Researcher: The target is a DUF302 domain-containing protein from Rhodobacterales: MIRTLATIGAFALSGVAAQAQDAATVPFDGDVEDAAFAVETAIVNQGLVIDFVSHVGEMLTRTGADLGLGPSPVGEGAQIFVFCSAAVSREVMEANPMNVAHCPYGIFVAQIDGETLVGRRVYDDASMAPVNALLEGIIAEATE

The starting binder is a nanobody, numbered sequentially rather than by an antibody scheme: EVQLVESGGGLVQAGGSLRLSCVASGITLSRKGMAWYRQPPGNERDWVATIGAFEKYYADSVKGRFTVSRDNAKNTLYLQMNSLEPEDTATYYCWDIFNDIWGQGTLVTVSS

A model of the two together, with the target as the first chain:
């Protein structure tokens, strides 16, 4: 009589939701308003034009109150800076015209789990490598 | 004036190695997004490798064989090319992503 011990390994589902692998963040030493100013300054210092700023934190705060939900999961001050680069956009769209789907580019500032973060989308497509590097350079300047 | 000058190209047998350099003047390369591209004879320009502030990116065809790096003290971008194949024959260019400046190129010829 052989006892088969099925060891069901307890999968400790960590309470951390799987973060989308298409985002990367750097901690910022300061509050979210300081991070927003640093990001804006870094974009402008590169000669780039900010097309739009999404005030996503204010929107989530306002709509959360209207719907009886909790506070913004990314903080009240979360913002996304939306901008273009003509040279980088030309290069990546000539390599693959469907990269138009990834334009314009964005850098966000948020407060998540008590940490102020500066972040961007990560593009896995090889033809988008120049955009990854552009965003990294702006974030590096903003967080220095 | 910002300029990029590539060097280190030449003739090499398949399986060999070369190290390309891209020397920048008029700008500091530290943390700048920089890339290597190549144009095979009679073909379109192909992306090879990119070095960002935090990450490095490689085309599938060169992954594991080529390494991009930079030396901030020398203001120089490098491409170490190992296990070269005849398909790697091309003129290699460096690109300063932020300033949209290209070098003039250096020719690499890989013989079988």
């Amino acid at each position: 009589m052989i006892r088969t011990l099925a060891t069901i390994g307890a999968f400790a589902l960590s309470g951390v939701a799987a973060q989308a692998q298409d985002a990367a963040t750097v901690p910022f030493d300061g509050d979210v308003e300081d991070a927003a100013f640093a990001v804006e300054t870094a974009i402008v210092n590169q000669g780039l034009v900010i097309d739009f700023v999404s005030h996503v934190g204010e929107m989530l705060t306002r709509t959360g109150a209207d719907l009886g939900l909790g506070p913004s999961p990314v903080g009240e001050g979360a913002q996304i800076f939306v901008f273009c680069s003509a040279a980088v956009s030309r290069e990546v769209m000539e390599a693959n015209p469907m990269n138009v789907a990834h334009c314009p580019y964005g850098i966000f500032v948020a407060q998540i789990d008590g940490e102020t973060l500066v972040g961007r989308r990560v593009y896995d497509d090889a033809s988008m490598a120049p955009v990854n590097a552009l965003l990294e350079g702006i974030i590096a300047e903003a967080t220095e | 004036e910002v300029q990029l000058v590539e060097s280190g190209g030449g003739l090499v047998q398949a399986g060999g190695s070369l190290r390309l350099s891209c020397v920048a003047s008029g700008i500091t390369l530290s943390r700048k997004g920089m890339a290597w591209y190549r144009q095979p004879p009679g073909n379109e320009r192909d992306w090879v490798a990119t070095i960002g502030a935090f990450e490095k990116y490689y085309a599938d065809s060169v992954k594991g064989r080529f390494t991009v790096s930079r030396d901030n003290a020398k203001n120089t971008l490098y491409l170490q090319m190992n296990s070269l194949e005849p398909e790697d024959t091309a003129t290699y260019y460096c690109w300063d992503i932020f300033n949209d400046i290209w070098g003039q190129g250096t020719l690499v010829t890989v013989s079988s």

Modeller: All the structures and outcomes here are computed predictions, untested by experiment.

Researcher: The binder's S30, in CDR1, has no lasting contact with the target. Would S30K be expected to disrupt binding?

Modeller: No, predicted binding is about the same. The lysine finds no steady partner either, which probably explains the tolerance. The starting design remains the baseline.

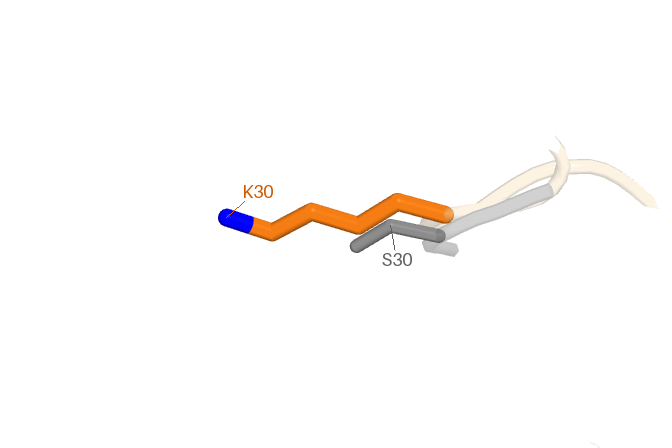
S30K has no target residue near enough to draw; close-ups show old side chains in gray, new ones in orange and target residues in blue. Throughout, dashed lines are the polar contacts of just the one model drawn; only those that persist from model to model count as bonds in the text.

Researcher: In CDR3, F98 rests against the target's Q46 and G137, and D100 against its A87. Is the F98N, D100N mutant predicted to bind more tightly or more loosely than the baseline?

Modeller: Far more tightly in the model, so it becomes the baseline. N98 hydrogen-bonds to the target's Q46 and L134 backbone, and N100 still meets A87. The binder's I97 gains contact with L134, though its Y37 loses a hydrogen bond to target E91. An amide may suit these polar partners better than a phenyl ring, but removing the charge at 100 could also contribute.

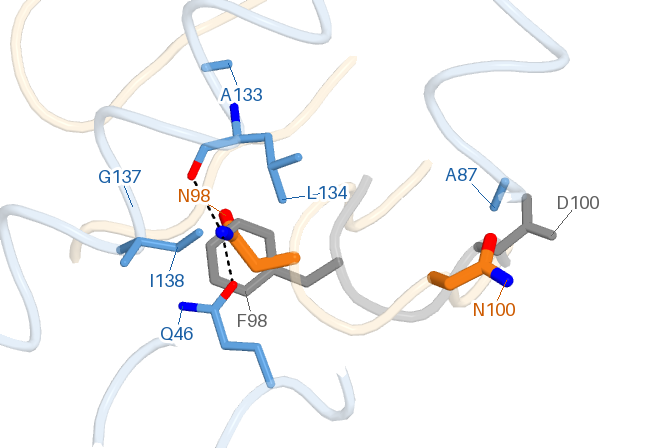
F98N and D100N are shown with target residues Q46, A87, L134 and G137.

Researcher: G33 in CDR1 only grazes the target's A133. Does predicted binding get worse or better with G33V?

Modeller: Much worse, most likely. The mutant cannot be placed reliably on the target, perhaps because a branched side chain has no room against the helix carrying A133.

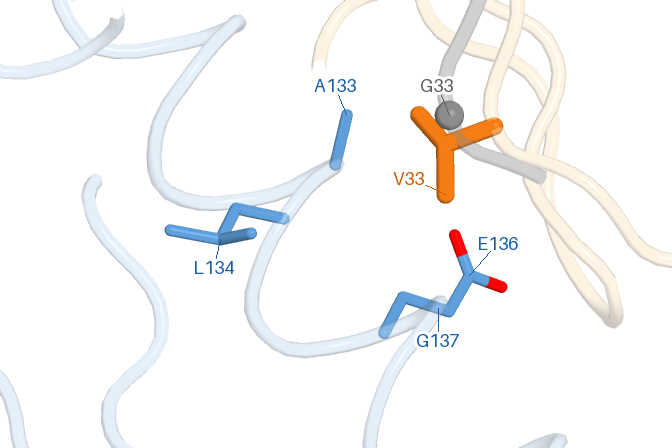
G33V is shown with target residues A133, L134, E136 and G137.

Researcher: The binder's N98 hydrogen-bonds to the target's Q46 and L134 backbone. Would N98D disrupt binding?

Modeller: Yes, predicted binding is severely disrupted. D98 still touches Q46, but both hydrogen bonds go, and the binder's I97 parts from L134. Aspartate has nearly the same shape, so the likely trouble is its charge or its lack of a side-chain hydrogen-bond donor.

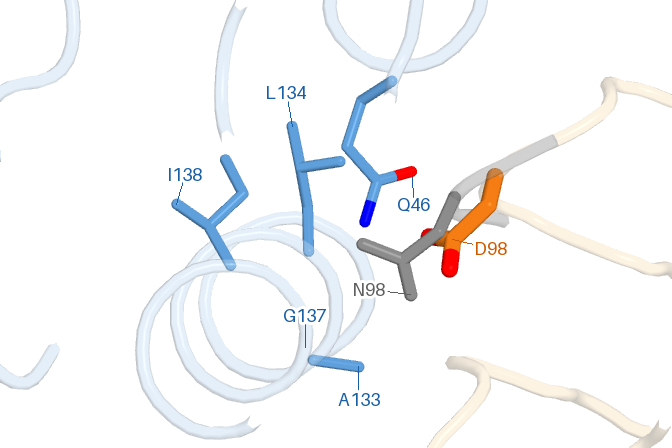
N98D appears beside the target's Q46, L134 and G137.

Researcher: G52 in CDR2 brushes the target's A133 and E136, while I97 in CDR3 lies against its P130 and L134. Is G52N with I97R modelled as a tighter or a looser binder?

Modeller: Far looser by prediction, with no dependable binding arrangement. Asparagine may crowd the helix, or arginine may put a charge on a nonpolar patch; the pair doesn't separate these possibilities.

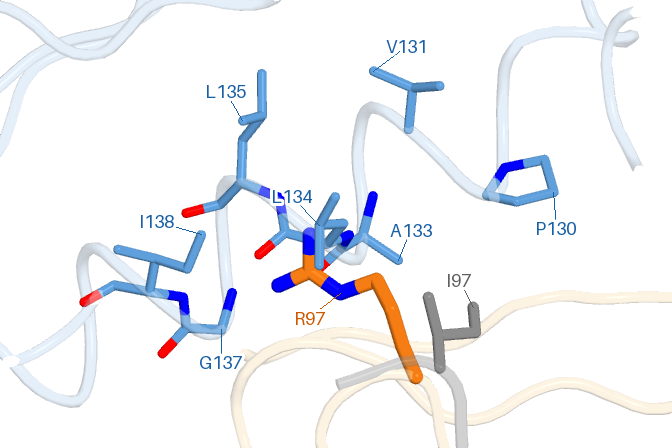
I97R is overlaid on the earlier design's pose, near target P130, A133 and L134.

Researcher: In CDR2, F54 contacts the target's V26, E136 and A140. Y57 meets its A129 and N132 and hydrogen-bonds to E136. Does the prediction get worse or better with F54Y and Y57P?

Modeller: Much worse. Y54 loses A140, and P57 keeps only A129. The binder's E55 also loses its backbone hydrogen bond to E136, and their negative charges sit close together. The pair probably disturbs the loop's hold on E136.

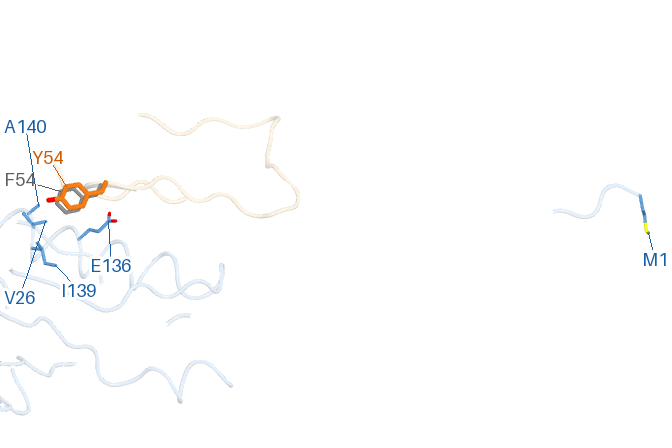
F54Y is shown with target residues V26, E136, I139 and A140.

Researcher: Would G33I, at the binder glycine that skims the target's A133, disrupt binding?

Modeller: Yes, the predicted loss is large, and the placement is uncertain. As with valine, a hydrophobic side chain seems not to compensate for the space it takes.

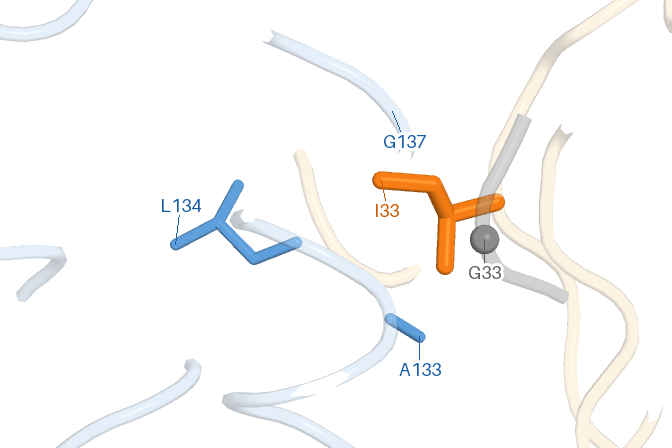
G33I appears beside the target's A133, L134 and G137.

Researcher: R31 in CDR1 leans on the target's A140 and E144, and binder glycines 33 and 52 lightly touch its A133. Should R31N, G33N and G52A together give tighter or looser predicted binding?

Modeller: Much looser, the model suggests, and there is no trustworthy complex to inspect. Even modest side chains may overfill the glycine sites, although losing the arginine could matter too.

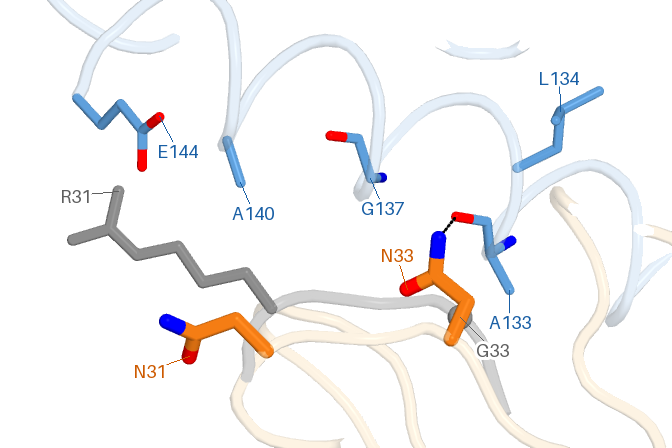
R31N and G33N are shown with target residues A133, G137, A140 and E144.

Researcher: Take just those glycines next to the target's A133. Is binding expected to get worse or better with G33Y and G52Y?

Modeller: Far worse, most likely. No convincing pose emerges, plausibly because the aromatic rings hold the nanobody away from the helix.

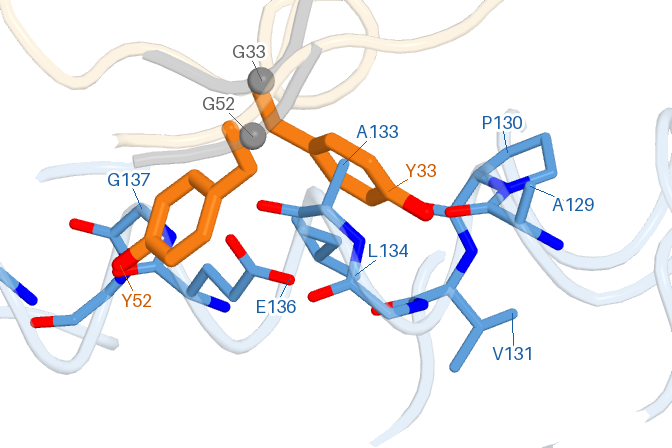
G33Y and G52Y are laid onto the earlier design's pose, with target A133, E136 and G137.

Researcher: The binder's R31 contacts target A140 and E144, while its G33 and CDR2 residue I51 just reach A133. Would R31I, G33W and I51R disrupt binding?

Modeller: Yes, predicted binding falls sharply, and the contacts cannot be read reliably. Tryptophan at 33 fits the crowding explanation, but either accompanying change could also do harm.

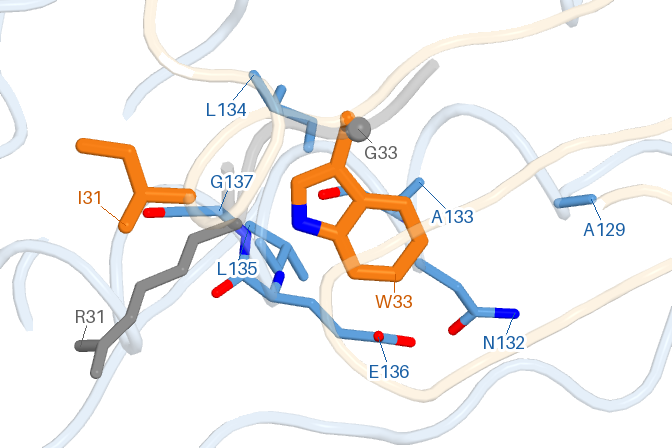
R31I and G33W are superimposed on the earlier design's pose, near target A133, L134 and G137.

Researcher: T50 in CDR2 sits against the target's A129. Relative to the baseline, is T50L predicted to be tighter or looser?

Modeller: Tighter in the prediction, and it is carried forward. L50 reaches both A129 and P130. The binder's framework W47 gains contact with P130 and a hydrogen bond to the target's A126 backbone, while its W95 gives up P130. A larger nonpolar side chain seems to suit this alanine and proline surface.

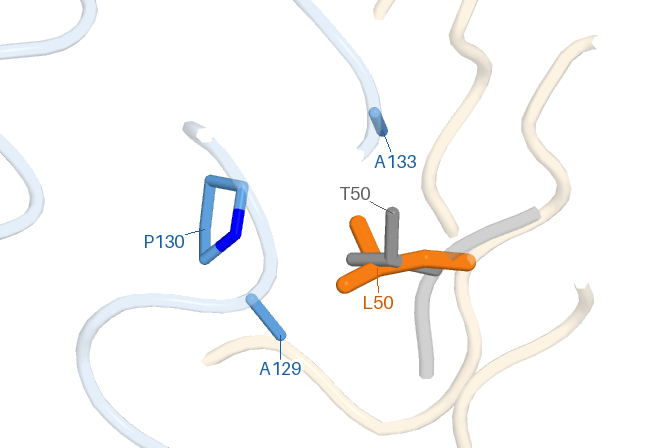
T50L is shown with target residues A129, P130 and A133.

Researcher: The binder's L50 now covers target A129 and P130, and its G52 grazes A133 and E136. Does modelled binding get worse or better with L50K and G52L?

Modeller: Much worse, most likely, with no settled placement. Lysine may bring charge onto a nonpolar surface, and leucine may not fit where glycine does.

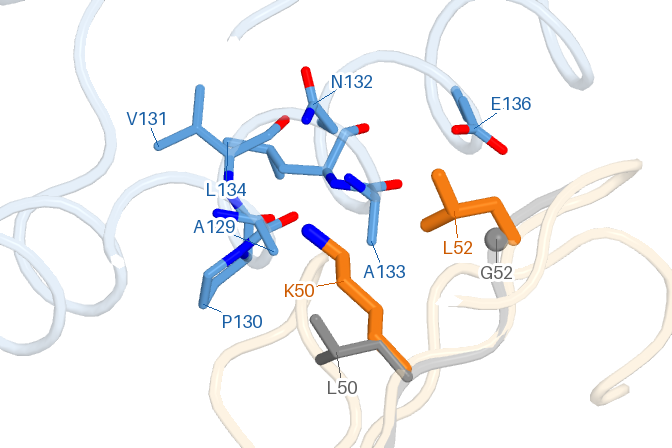
L50K and G52L are overlaid on the earlier design's pose, with target A129, P130, A133 and E136.

Researcher: A53 in CDR2 touches the target's E136 and makes a backbone hydrogen bond with it, while N100 in CDR3 meets A87. Would A53G with N100M disrupt binding?

Modeller: Yes, heavily, according to the prediction. M100 keeps A87, but G53 loses the hydrogen bond. In the framework, R45 loses its salt bridge to target E91, D46 comes near that like-charged residue, and W47 leaves target A126. A more flexible loop or the longer methionine might shift the whole binder.

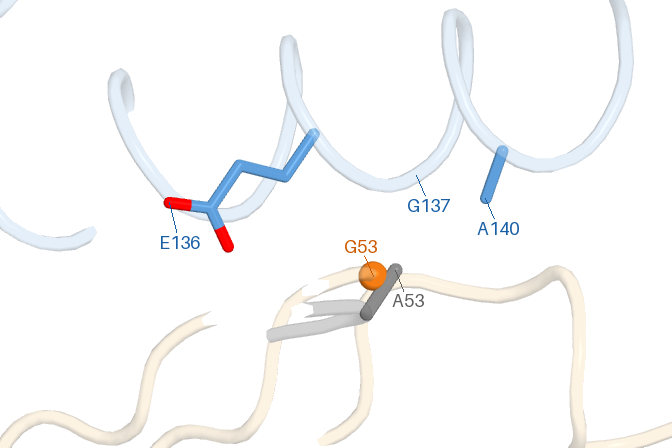
A53G appears beside the target's E136, G137 and A140.

Researcher: In CDR2, L50 contacts the target's A129 and P130, A53 its E136, and F54 its V26, E136 and A140. Is the L50I, A53R, F54W mutant expected to be tighter or looser?

Modeller: It is predicted to be tighter and becomes the baseline. I50 keeps leucine's partners, R53 reaches A140 and forms a salt bridge with target E144, and W54 adds target I139. The backbone hydrogen bonds to E136 survive. Charge pairing and a broader ring are both plausible benefits, though no change is tested alone.

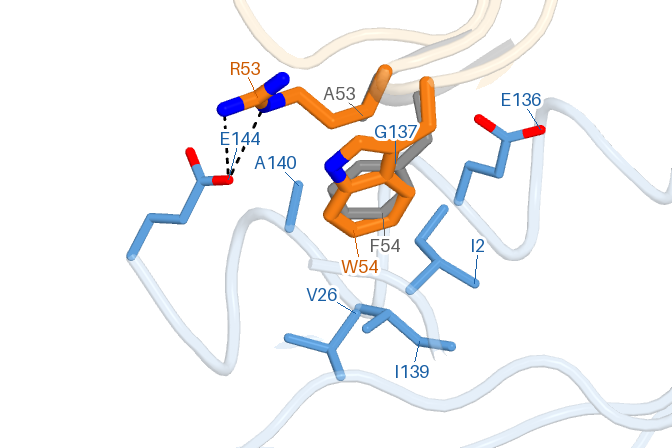
A53R and F54W are shown with target residues V26, E136, I139, A140 and E144.

Researcher: E55 in CDR2 makes a backbone hydrogen bond with the target's E136, and N98 in CDR3 bonds to its Q46 and L134. Does predicted binding get worse or better with E55K and N98V?

Modeller: Far worse, most likely, and no reliable complex forms in the model. Lysine near E136 might look attractive, but valine cannot make asparagine's side-chain hydrogen bonds. That loss may be responsible; the effect of E55K alone is unknown.

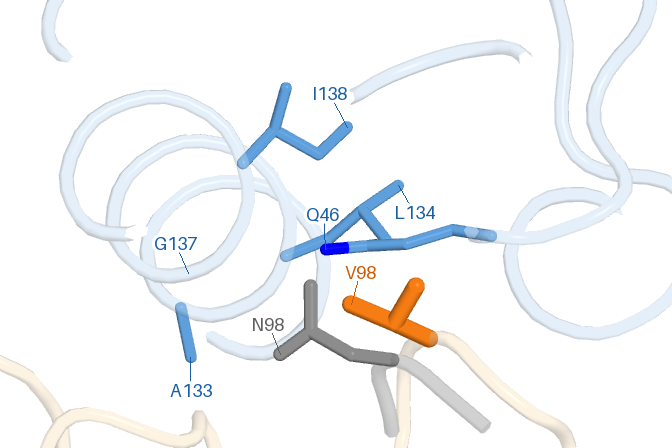
N98V is laid onto the earlier design's pose, near target Q46, L134 and G137.

Researcher: The binder's Y57 lies along target A129 and N132 and hydrogen-bonds to E136. Would Y57G disrupt binding?

Modeller: Yes, predicted binding is much weaker, and the pose becomes uncertain. Glycine removes both the ring and its hydroxyl, so the tyrosine probably serves as an anchor.

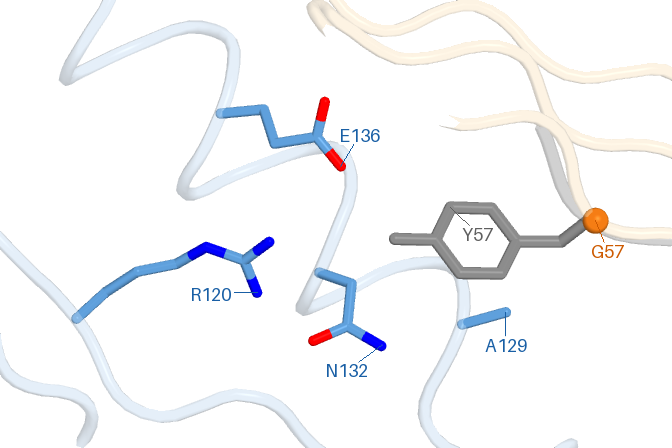
Y57G is superimposed on the earlier design's pose, with target R120, A129, N132 and E136.

Researcher: The binder's I50 covers target A129 and P130, and its W54 meets V26, E136, I139 and A140. Does restoring the starting residues with I50T and W54F make predicted binding tighter or looser?

Modeller: Far looser in the model. T50 and the binder's W47 both lose P130, while F54 lacks the I139 and A140 contacts. Reduced nonpolar coverage is the likely cause, though the cost cannot be divided between the sites. The baseline stands.

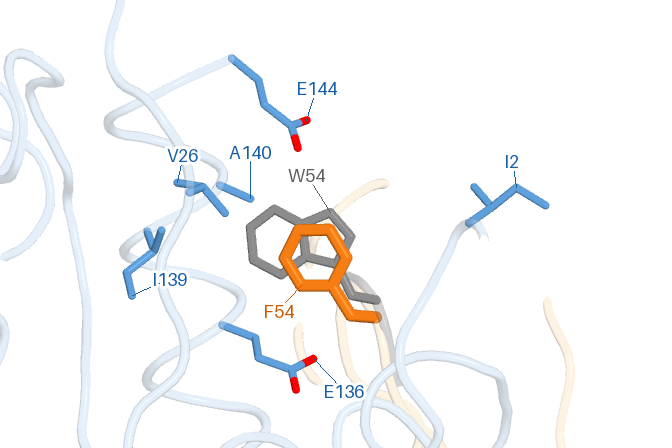
W54F appears beside the target's V26, E136, I139 and A140.

Researcher: Which design comes out best overall?

Modeller: The one carrying T50I, A53R, F54W, F98N and D100N. Its interface is modelled with confidence, and it is predicted to bind far better than the start: EVQLVESGGGLVQAGGSLRLSCVASGITLSRKGMAWYRQPPGNERDWVAIIGRWEKYYADSVKGRFTVSRDNAKNTLYLQMNSLEPEDTATYYCWDINNNIWGQGTLVTVSS

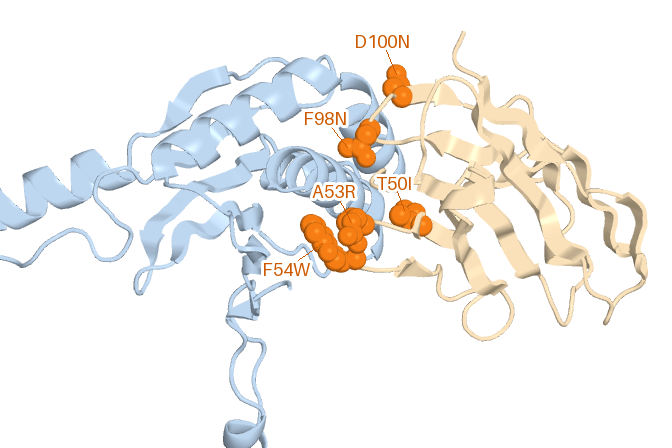
The final complex shows the target in pale blue and the binder in pale orange, with side chains that differ from the start as orange spheres.

Researcher: What does this target want from a binder?

Modeller: The predictions favor a CDR2 fitted closely to the target helix around A133 and E136. That means isoleucine or leucine at 50 over A129 and P130, backbone hydrogen bonds from positions 53 to 55 to E136, and tyrosine at 57. The best combination also has arginine at 53 for target E144 and tryptophan at 54 for V26, I139 and A140.

In CDR3, they favor a neutral amide at 98 for the target's Q46 and L134 backbone, alongside nonpolar I97 and with N100 against A87. The binder's Y37, R45 and W95 meet target E91, and its W47 covers A126 and P130, though none of these is varied.

They argue against an acid at 98, stripping the ring from 57, or shrinking 50 and 54 together. Binder positions 33 and 52 are best left as glycine: every mutant that adds a side chain there is predicted to bind far worse, although 52 is only ever altered alongside other changes.